# Mutating a nanobody against bacterial single-stranded DNA-binding protein

The target was single-stranded DNA-binding protein from bacteria.

Target sequence: MSINVCTFSGRLGRDSEARYTPSGTAILEFSLAVDTGFGDKKSSFWLRCAMFGDRGQKLSQYLLKGQQVIVSGEFSPREYQAKDGTTKLSMDLRVGTVELIGGKQDGGYRDSPPPPQPKPQSSAAPSTRKPATFDDMDDDIPF

Starting nanobody, numbered sequentially along the chain: QVQLQESGGGLVQPGGSLRLSCAASGTDDGSYYFGWYRQAPGKERELVASIFFDGYPDYAESVEGRFTISRDNVKNTLYLQMNSLKPEDTAMYYCRDFYTDSWGQGTQVTVSS

A model of the two together, with the target as the first chain:
Amino acid sequence: MSINVCTFSGRLGRDSEARYTPSGTAILEFSLAVDTGFGDKKSSFWLRCAMFGDRGQKLSQYLLKGQQVIVSGEFSPREYQAKDGTTKLSMDLRVGTVELIGGKQDGGYRDSPPPPQPKPQSSAAPSTRKPATFDDMDDDIPF
Amino acid sequence: QVQLQESGGGLVQPGGSLRLSCAASGTDDGSYYFGWYRQAPGKERELVASIFFDGYPDYAESVEGRFTISRDNVKNTLYLQMNSLKPEDTAMYYCRDFYTDSWGQGTQVTVSS
């Protein structure tokens, strides 16, 4: 028996879409921008999410562009051939749970870590840059 | 745009088998969610099988146990193995990419003696 459970936070790049399978099971599809790194190394990737079942149907009205969420589920990286012949990688998640972070307003969640908490040792240990210097990166992720 | 090309249709006797293929090209996000539809003469298209990016399949009751959908992510190809074919399975079969709402041209399956 293997374990495949990954948890991510991010925000939707566009409104979620609801569909039904041939057997009538609801599917809620959405994509999240997931941030990585800090400061000058800040980056992001797209996570393609799908949630089966009636809970997704109820959530669709809340999962709109810009909404911040926490998702957990089965992660599957998938290689494919793009139109230009290059190999690309899709980050896919079969979602088991979704939690909304705050409202749709401003979202209290930031893309940066909390401020660093240096130890009193005064060591030269590597530390993150202060998060308050991050740029407006959340608008730089077109979908 | 996504381009979809079906193949593998033909004439087969009742009880026979066919394997349909759908090659996807031109997508920037890969084959996310696929489905096979069929349309018999004078009827509406019906969704008979679908497969998600993780390989999880789903089937309409009319084909469950006889049809098997699968995918090859490296080749961006979707398959439909059809066993124990019946005359009621006679139709034009189409693959669809749900994300881009793209359709193929279809491949004819005819089940008759």

All structures and binding outcomes here came from prediction and were not measured.

## 1. F53N/D58N

The first variant put asparagine in place of an aromatic and an acidic residue in the binder's CDR2. Their original contacts were unknown, because the starting design could not be placed reliably on the target. The call for F53N/D58N was worse predicted binding. The variant's placement was also uncertain, so no contact explained the loss.

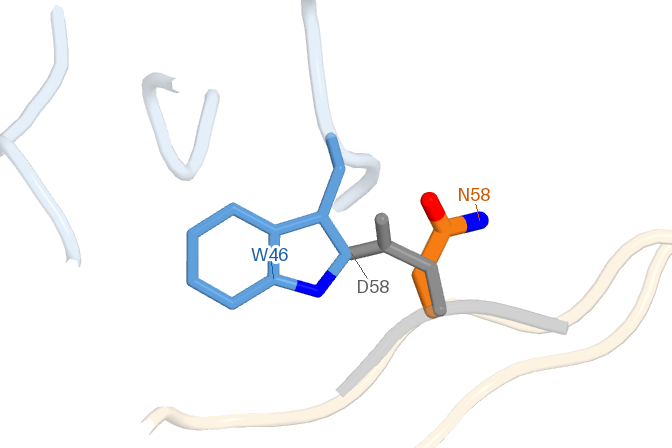
Binder mutation D58N with target W46, showing the old side chain in gray, the new one in orange and the target in blue. In every panel, a dashed line is a polar contact in that particular model; the description keeps to bonds found in a majority of the models.

## 2. Y33Q

In CDR1, a tyrosine with no known partners became glutamine. What Y33Q did, basically, was reduce predicted binding. The aromatic ring may have been useful, though there was no dependable structure to show how.

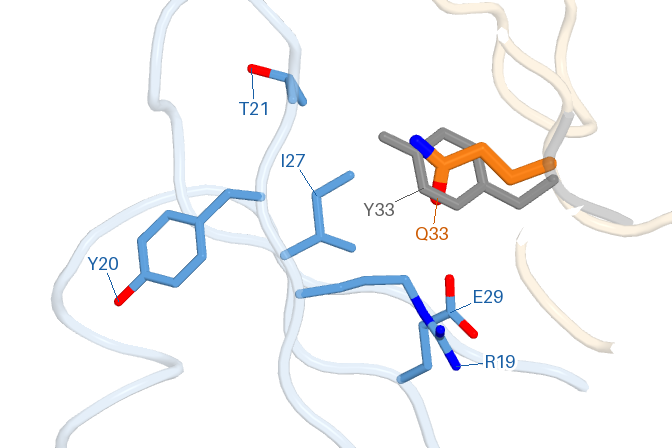
Binder mutation Y33Q with target R19, I27 and E29.

## 3. F53Y/D58N

This pair added a hydroxyl to the ring at binder position 53 and removed the charge at 58, both still without assigned contacts. What happened to predicted binding was that it went down. The complex remained unresolved. D58N was shared with variant 1, which made it a suspect, but it was never tested alone.

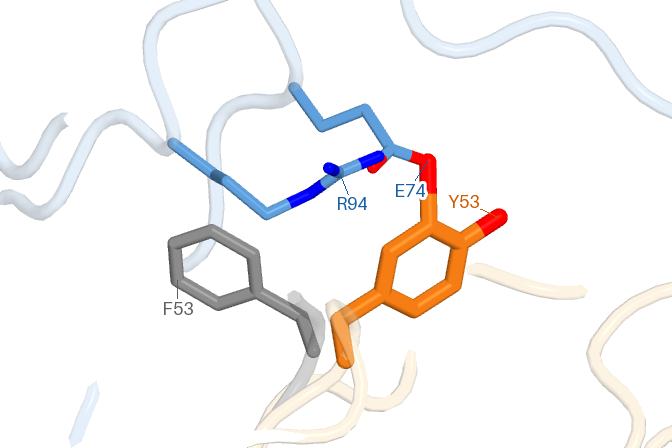
Binder mutation F53Y with target E74 and R94.

## 4. G26S/Y33F

At two CDR1 positions with unknown surroundings, glycine became serine and tyrosine lost its hydroxyl. Relative to the current lead, still the starting design, modelled binding was about unchanged. No reliable pose emerged, but comparison with Y33Q hinted that the ring mattered more than the hydroxyl.

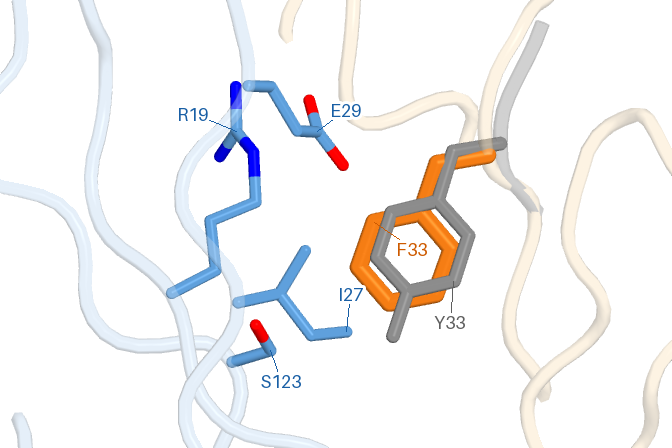
Binder mutation Y33F with target R19, I27 and E29.

## 5. G26E/D58T

Consider G26E/D58T, which added an acid to CDR1 and removed one from CDR2, again at sites without known partners. It was predicted to hurt binding. With no trustworthy structure and two simultaneous changes, the cause stayed open.

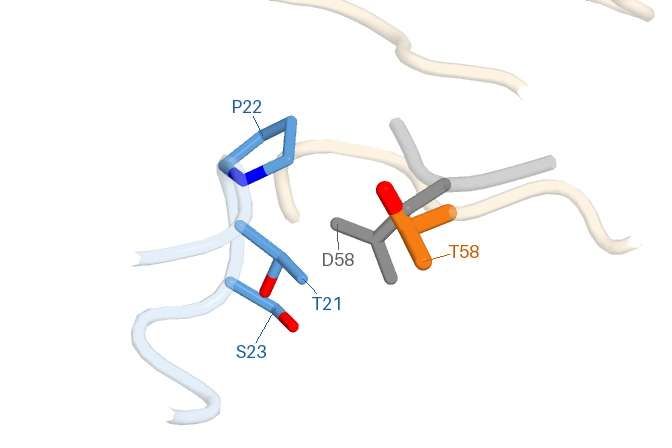
Binder mutation D58T with target T21, P22 and S23.

## 6. Y32D/F98Y

Aspartate replaced a CDR1 tyrosine, and a CDR3 phenylalanine gained a hydroxyl. Neither original ring had established contacts. Where these mutations were made, computed affinity slipped. Losing the ring at binder position 32 was a possible cause, but the pose was too uncertain to tell.

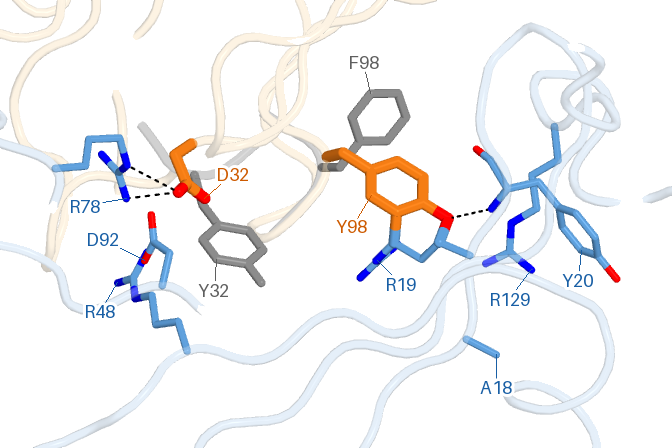
Binder mutations Y32D/F98Y with target R19, R48, R78 and D92.

## 7. Y32T/D58H

Binder Y32 and D58, their partners still undefined, became threonine and histidine. The predicted call was no real difference. This variant could not be placed reliably either, and the starting design remained the current lead.

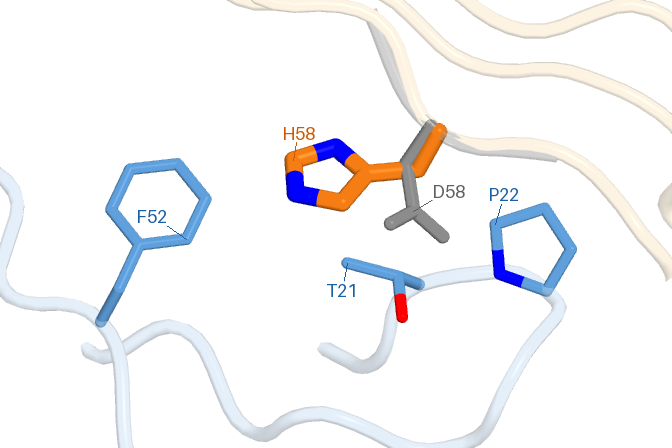
Binder mutation D58H with target T21, P22 and F52.

## 8. Y32F/Y99W

Two tyrosines without known contacts became phenylalanine in CDR1 and tryptophan in CDR3. What Y32F/Y99W did was boost predicted binding greatly, and it became the current lead.

The nanobody now had a credible pose. Its F32 packed against target R48, C49, A50 and D92. Its W99 lay against target F30, S31 and R48 and made a backbone hydrogen bond to target R14. A less polar ring at 32 and a broader one at 99 probably suited these strands, where even arginine offers a nonpolar stretch for packing. Neither mutation could be credited alone.

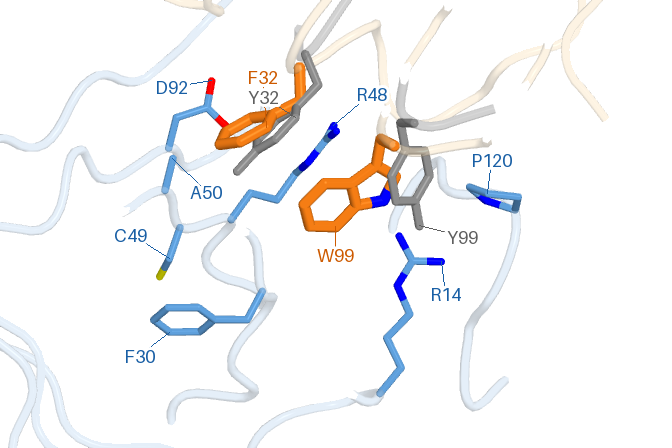
Binder mutations Y32F/Y99W with target R14, F30, R48, C49, A50 and D92.

## 9. S31G/Y56V

In the new lead, S31 of CDR1 made a backbone hydrogen bond to target R78, and Y56 of CDR2 rested on target F52. With S31G/Y56V, predicted binding went up, and both mutations were carried forward.

Binder G31 only grazed target R78, as V56 did target R94. Binder L47 also lost its packing against target T21, and binder V74 its backbone hydrogen bond with target Q81. The contacts did not explain the gain, though smaller residues may have let the loops settle more easily.

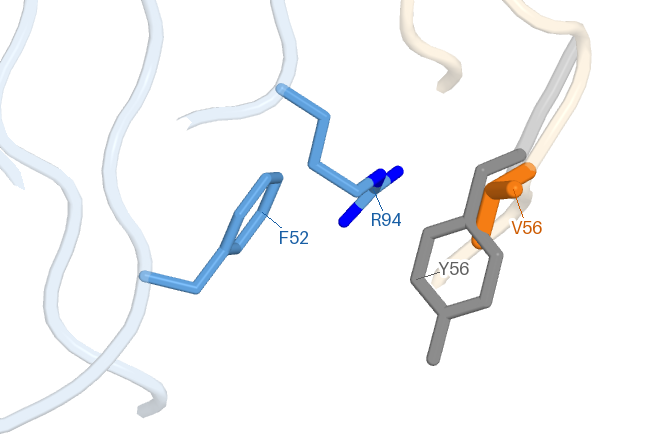
Binder mutation Y56V with target F52 and R94.

## 10. G31Q/F32K

Binder G31 lightly touched target R78, while F32 sat against target E29, R48, C49, A50 and D92. With glutamine and lysine in their places, modelled binding deteriorated sharply relative to the current lead.

The variant no longer had a reliable pose. Lysine removed a ring and may have put positive charge beside target R48, while glutamine may have crowded the loop.

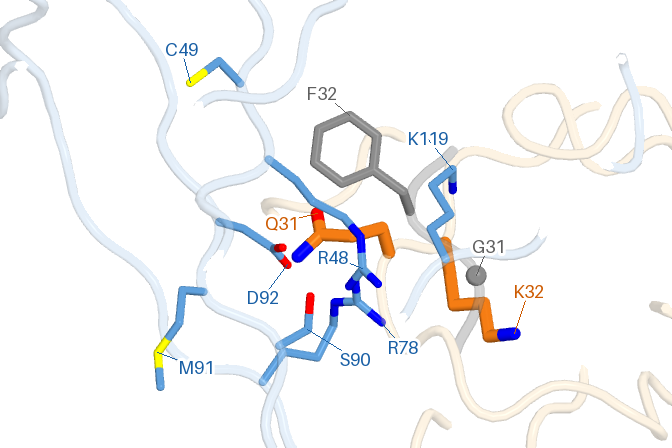
Binder mutations G31Q/F32K with target R48, C49, R78 and D92.

## 11. F53R/D58Y

Take F53R/D58Y, in CDR2. Binder F53 packed against target S76, R78, D92, L93 and R94. Binder D58 nestled against target T21, P22 and S23, hydrogen bonding to T21 and S23. The pair was predicted to hurt binding severely.

Again, no dependable pose remained. Arginine at 53 could have been repelled by the target's arginines, and a bulky tyrosine at 58 probably could not reproduce aspartate's hydrogen bonds.

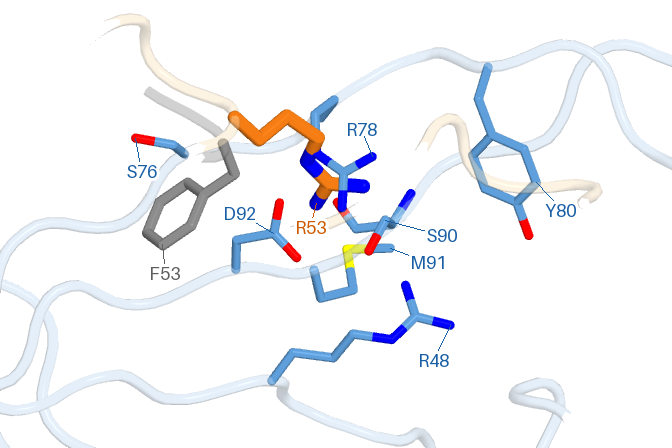
Binder mutation F53R with target R48, S76, R78 and D92.

## 12. T27S/Y33R

In CDR1, T27 brushed target Q81, A82 and K83, and Y33 leaned on target R19 and I27. Where T27S/Y33R was made, expected affinity slipped.

Binder S27 only skimmed target Y80 and A82. Binder R33 kept contact with target I27 and formed a salt bridge with E29, but sat close to the positive R19. Binder W99 also lost its packing against target E29. Repulsion and lost packing may have outweighed the salt bridge.

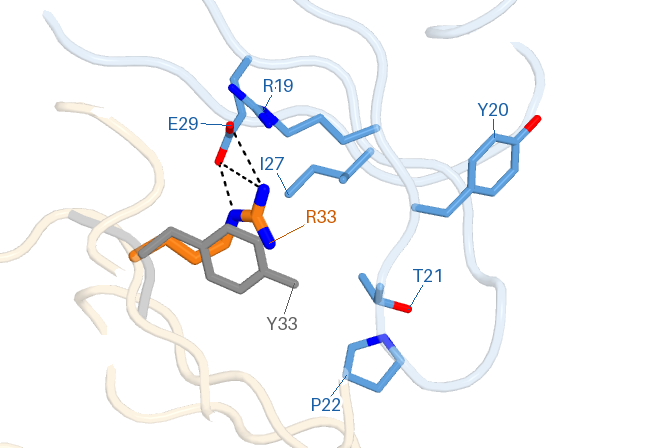
Binder mutation Y33R with target R19, I27 and E29.

## 13. G30S/F52W

G30 in CDR1 made a backbone hydrogen bond to target R78, and the binder's F52, in CDR2, contacted target I27, A50 and F52. The call for G30S/F52W was worse predicted binding.

Binder S30 kept the bond, and W52 added target E29 to the old ring's contacts. Elsewhere, binder D29 gained a salt bridge with target R48, and V56 packed against target R94. However, binder D28, D29 and N76 lost hydrogen bonds to target Y80, R78 and Q81, respectively, and binder D54 approached the similarly charged target E74. The added bulk may have shifted the binder at a net cost.

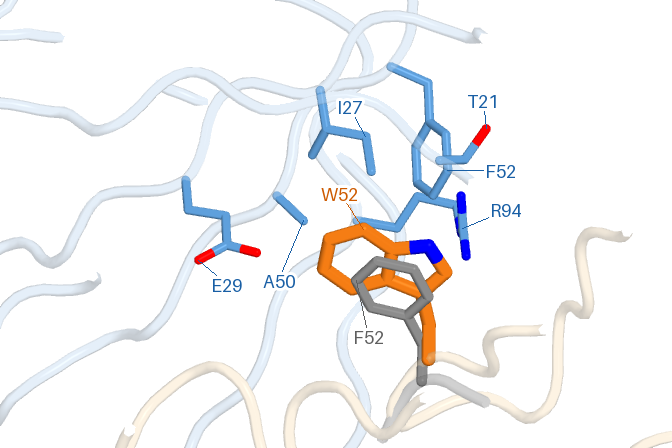
Binder mutation F52W with target I27, E29, A50 and F52.

## 14. D29G/D54N

D29 in CDR1 made a backbone hydrogen bond to target R78, and D54 in CDR2 formed a salt bridge with target R94. What removing both acids did was reduce predicted binding.

Binder G29 bonded through its backbone to target R48 instead, and N54 made only glancing contact with target E74, S76 and R94. Binder D28 lost its bond to target Y80, and W99 its packing against target E29. Either the missing salt bridge or a looser CDR1 could have been responsible.

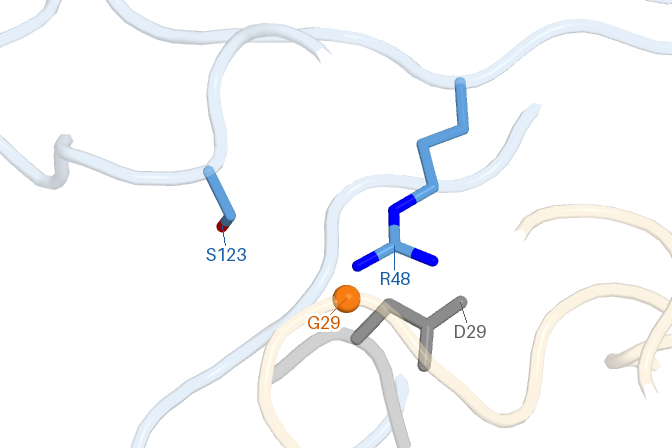
Binder mutation D29G with target R48 and S123.

## 15. F32W/W99D

Binder F32 lay against target E29, R48, C49, A50 and D92, while W99 covered target E29, F30, S31 and R48. What happened to computed binding with F32W/W99D was that it went down.

Binder W32 kept its packing partners and added a hydrogen bond to target E29. Binder D99 formed a salt bridge with target R48 but lay near the acidic E29. Among other shifts, binder N76 lost its hydrogen bond to target Q81. The new polar contacts probably failed to repay the loss of a broad ring at 99.

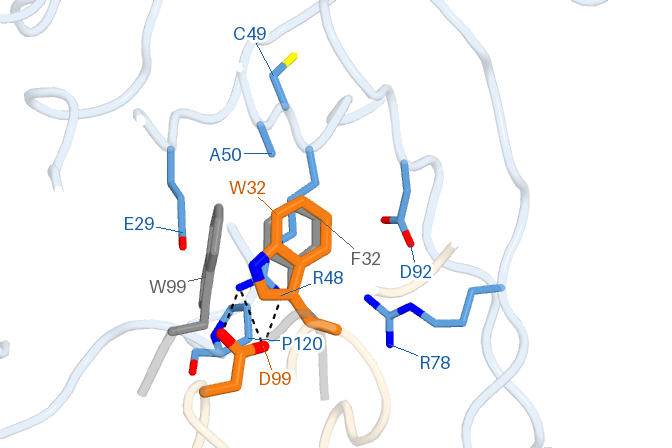
Binder mutations F32W/W99D with target E29, R48, C49, A50 and D92.

## 16. F52L

Leucine replaced the binder's F52, which had rested on target I27, A50 and F52. Relative to the current lead, predicted binding improved greatly, and the mutation was kept.

Binder L52 retained target A50 and F52 but gave up I27. Framework residue L47 regained target T21, and binder V56 packed against target R94, although that contact had also appeared in variants 13 and 15. A smaller hydrophobic side chain probably let the surrounding surface seat better, consistent with the poorer result for the variant carrying tryptophan here.

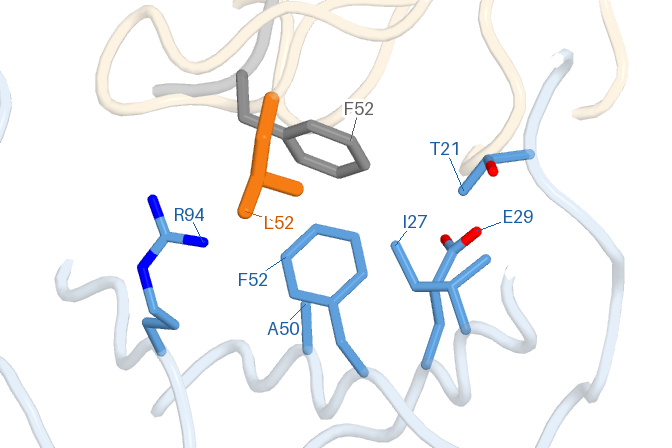
Binder mutation F52L with target T21, I27, A50, F52 and R94.

## What the predictions favored

The best design was variant 16, which carried S31G/Y32F/F52L/Y56V/Y99W. It had a confidently modelled interface and was predicted to bind far better than the start.

Final sequence: QVQLQESGGGLVQPGGSLRLSCAASGTDDGGFYFGWYRQAPGKERELVASILFDGVPDYAESVEGRFTISRDNVKNTLYLQMNSLKPEDTAMYYCRDFWTDSWGQGTQVTVSS

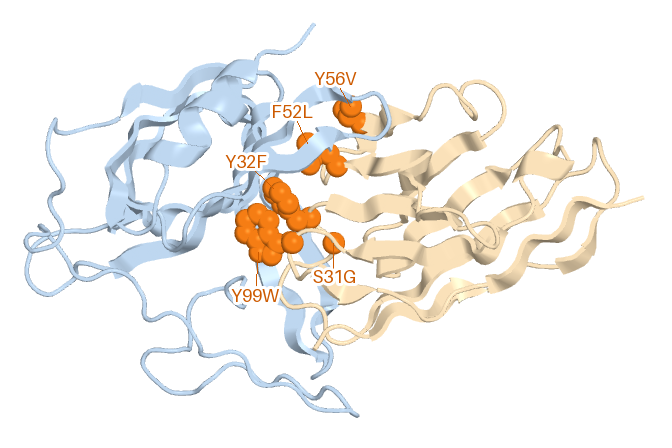
The whole final complex, with the target pale blue, the binder pale orange and the side chains that differ from the start as orange spheres.

The predictions favored aromatic binder residues against the target's strands: F32 on target R48, C49, A50 and D92; W99 on target E29, F30, S31 and R48; Y33 on target R19 and I27; and F53 by target R78 and R94. Bigger was not always better. Leucine was preferred at binder position 52, as was the smaller G31/V56 pair.

Polar contacts accompanied this packing. Binder D54 paired with target R94, D58 hydrogen bonded to target T21 and S23, and the backbone of binder residues 28 to 30 engaged target R48, R78 and Y80.

Most mutations came in pairs, so most single-position preferences remained inferences. Overall, the predictions argued against adding bulk at 52, removing the interface aspartates, or trading the packing rings for charged side chains. On this surface of mixed charges, a new salt bridge could easily come with a repulsive neighbor.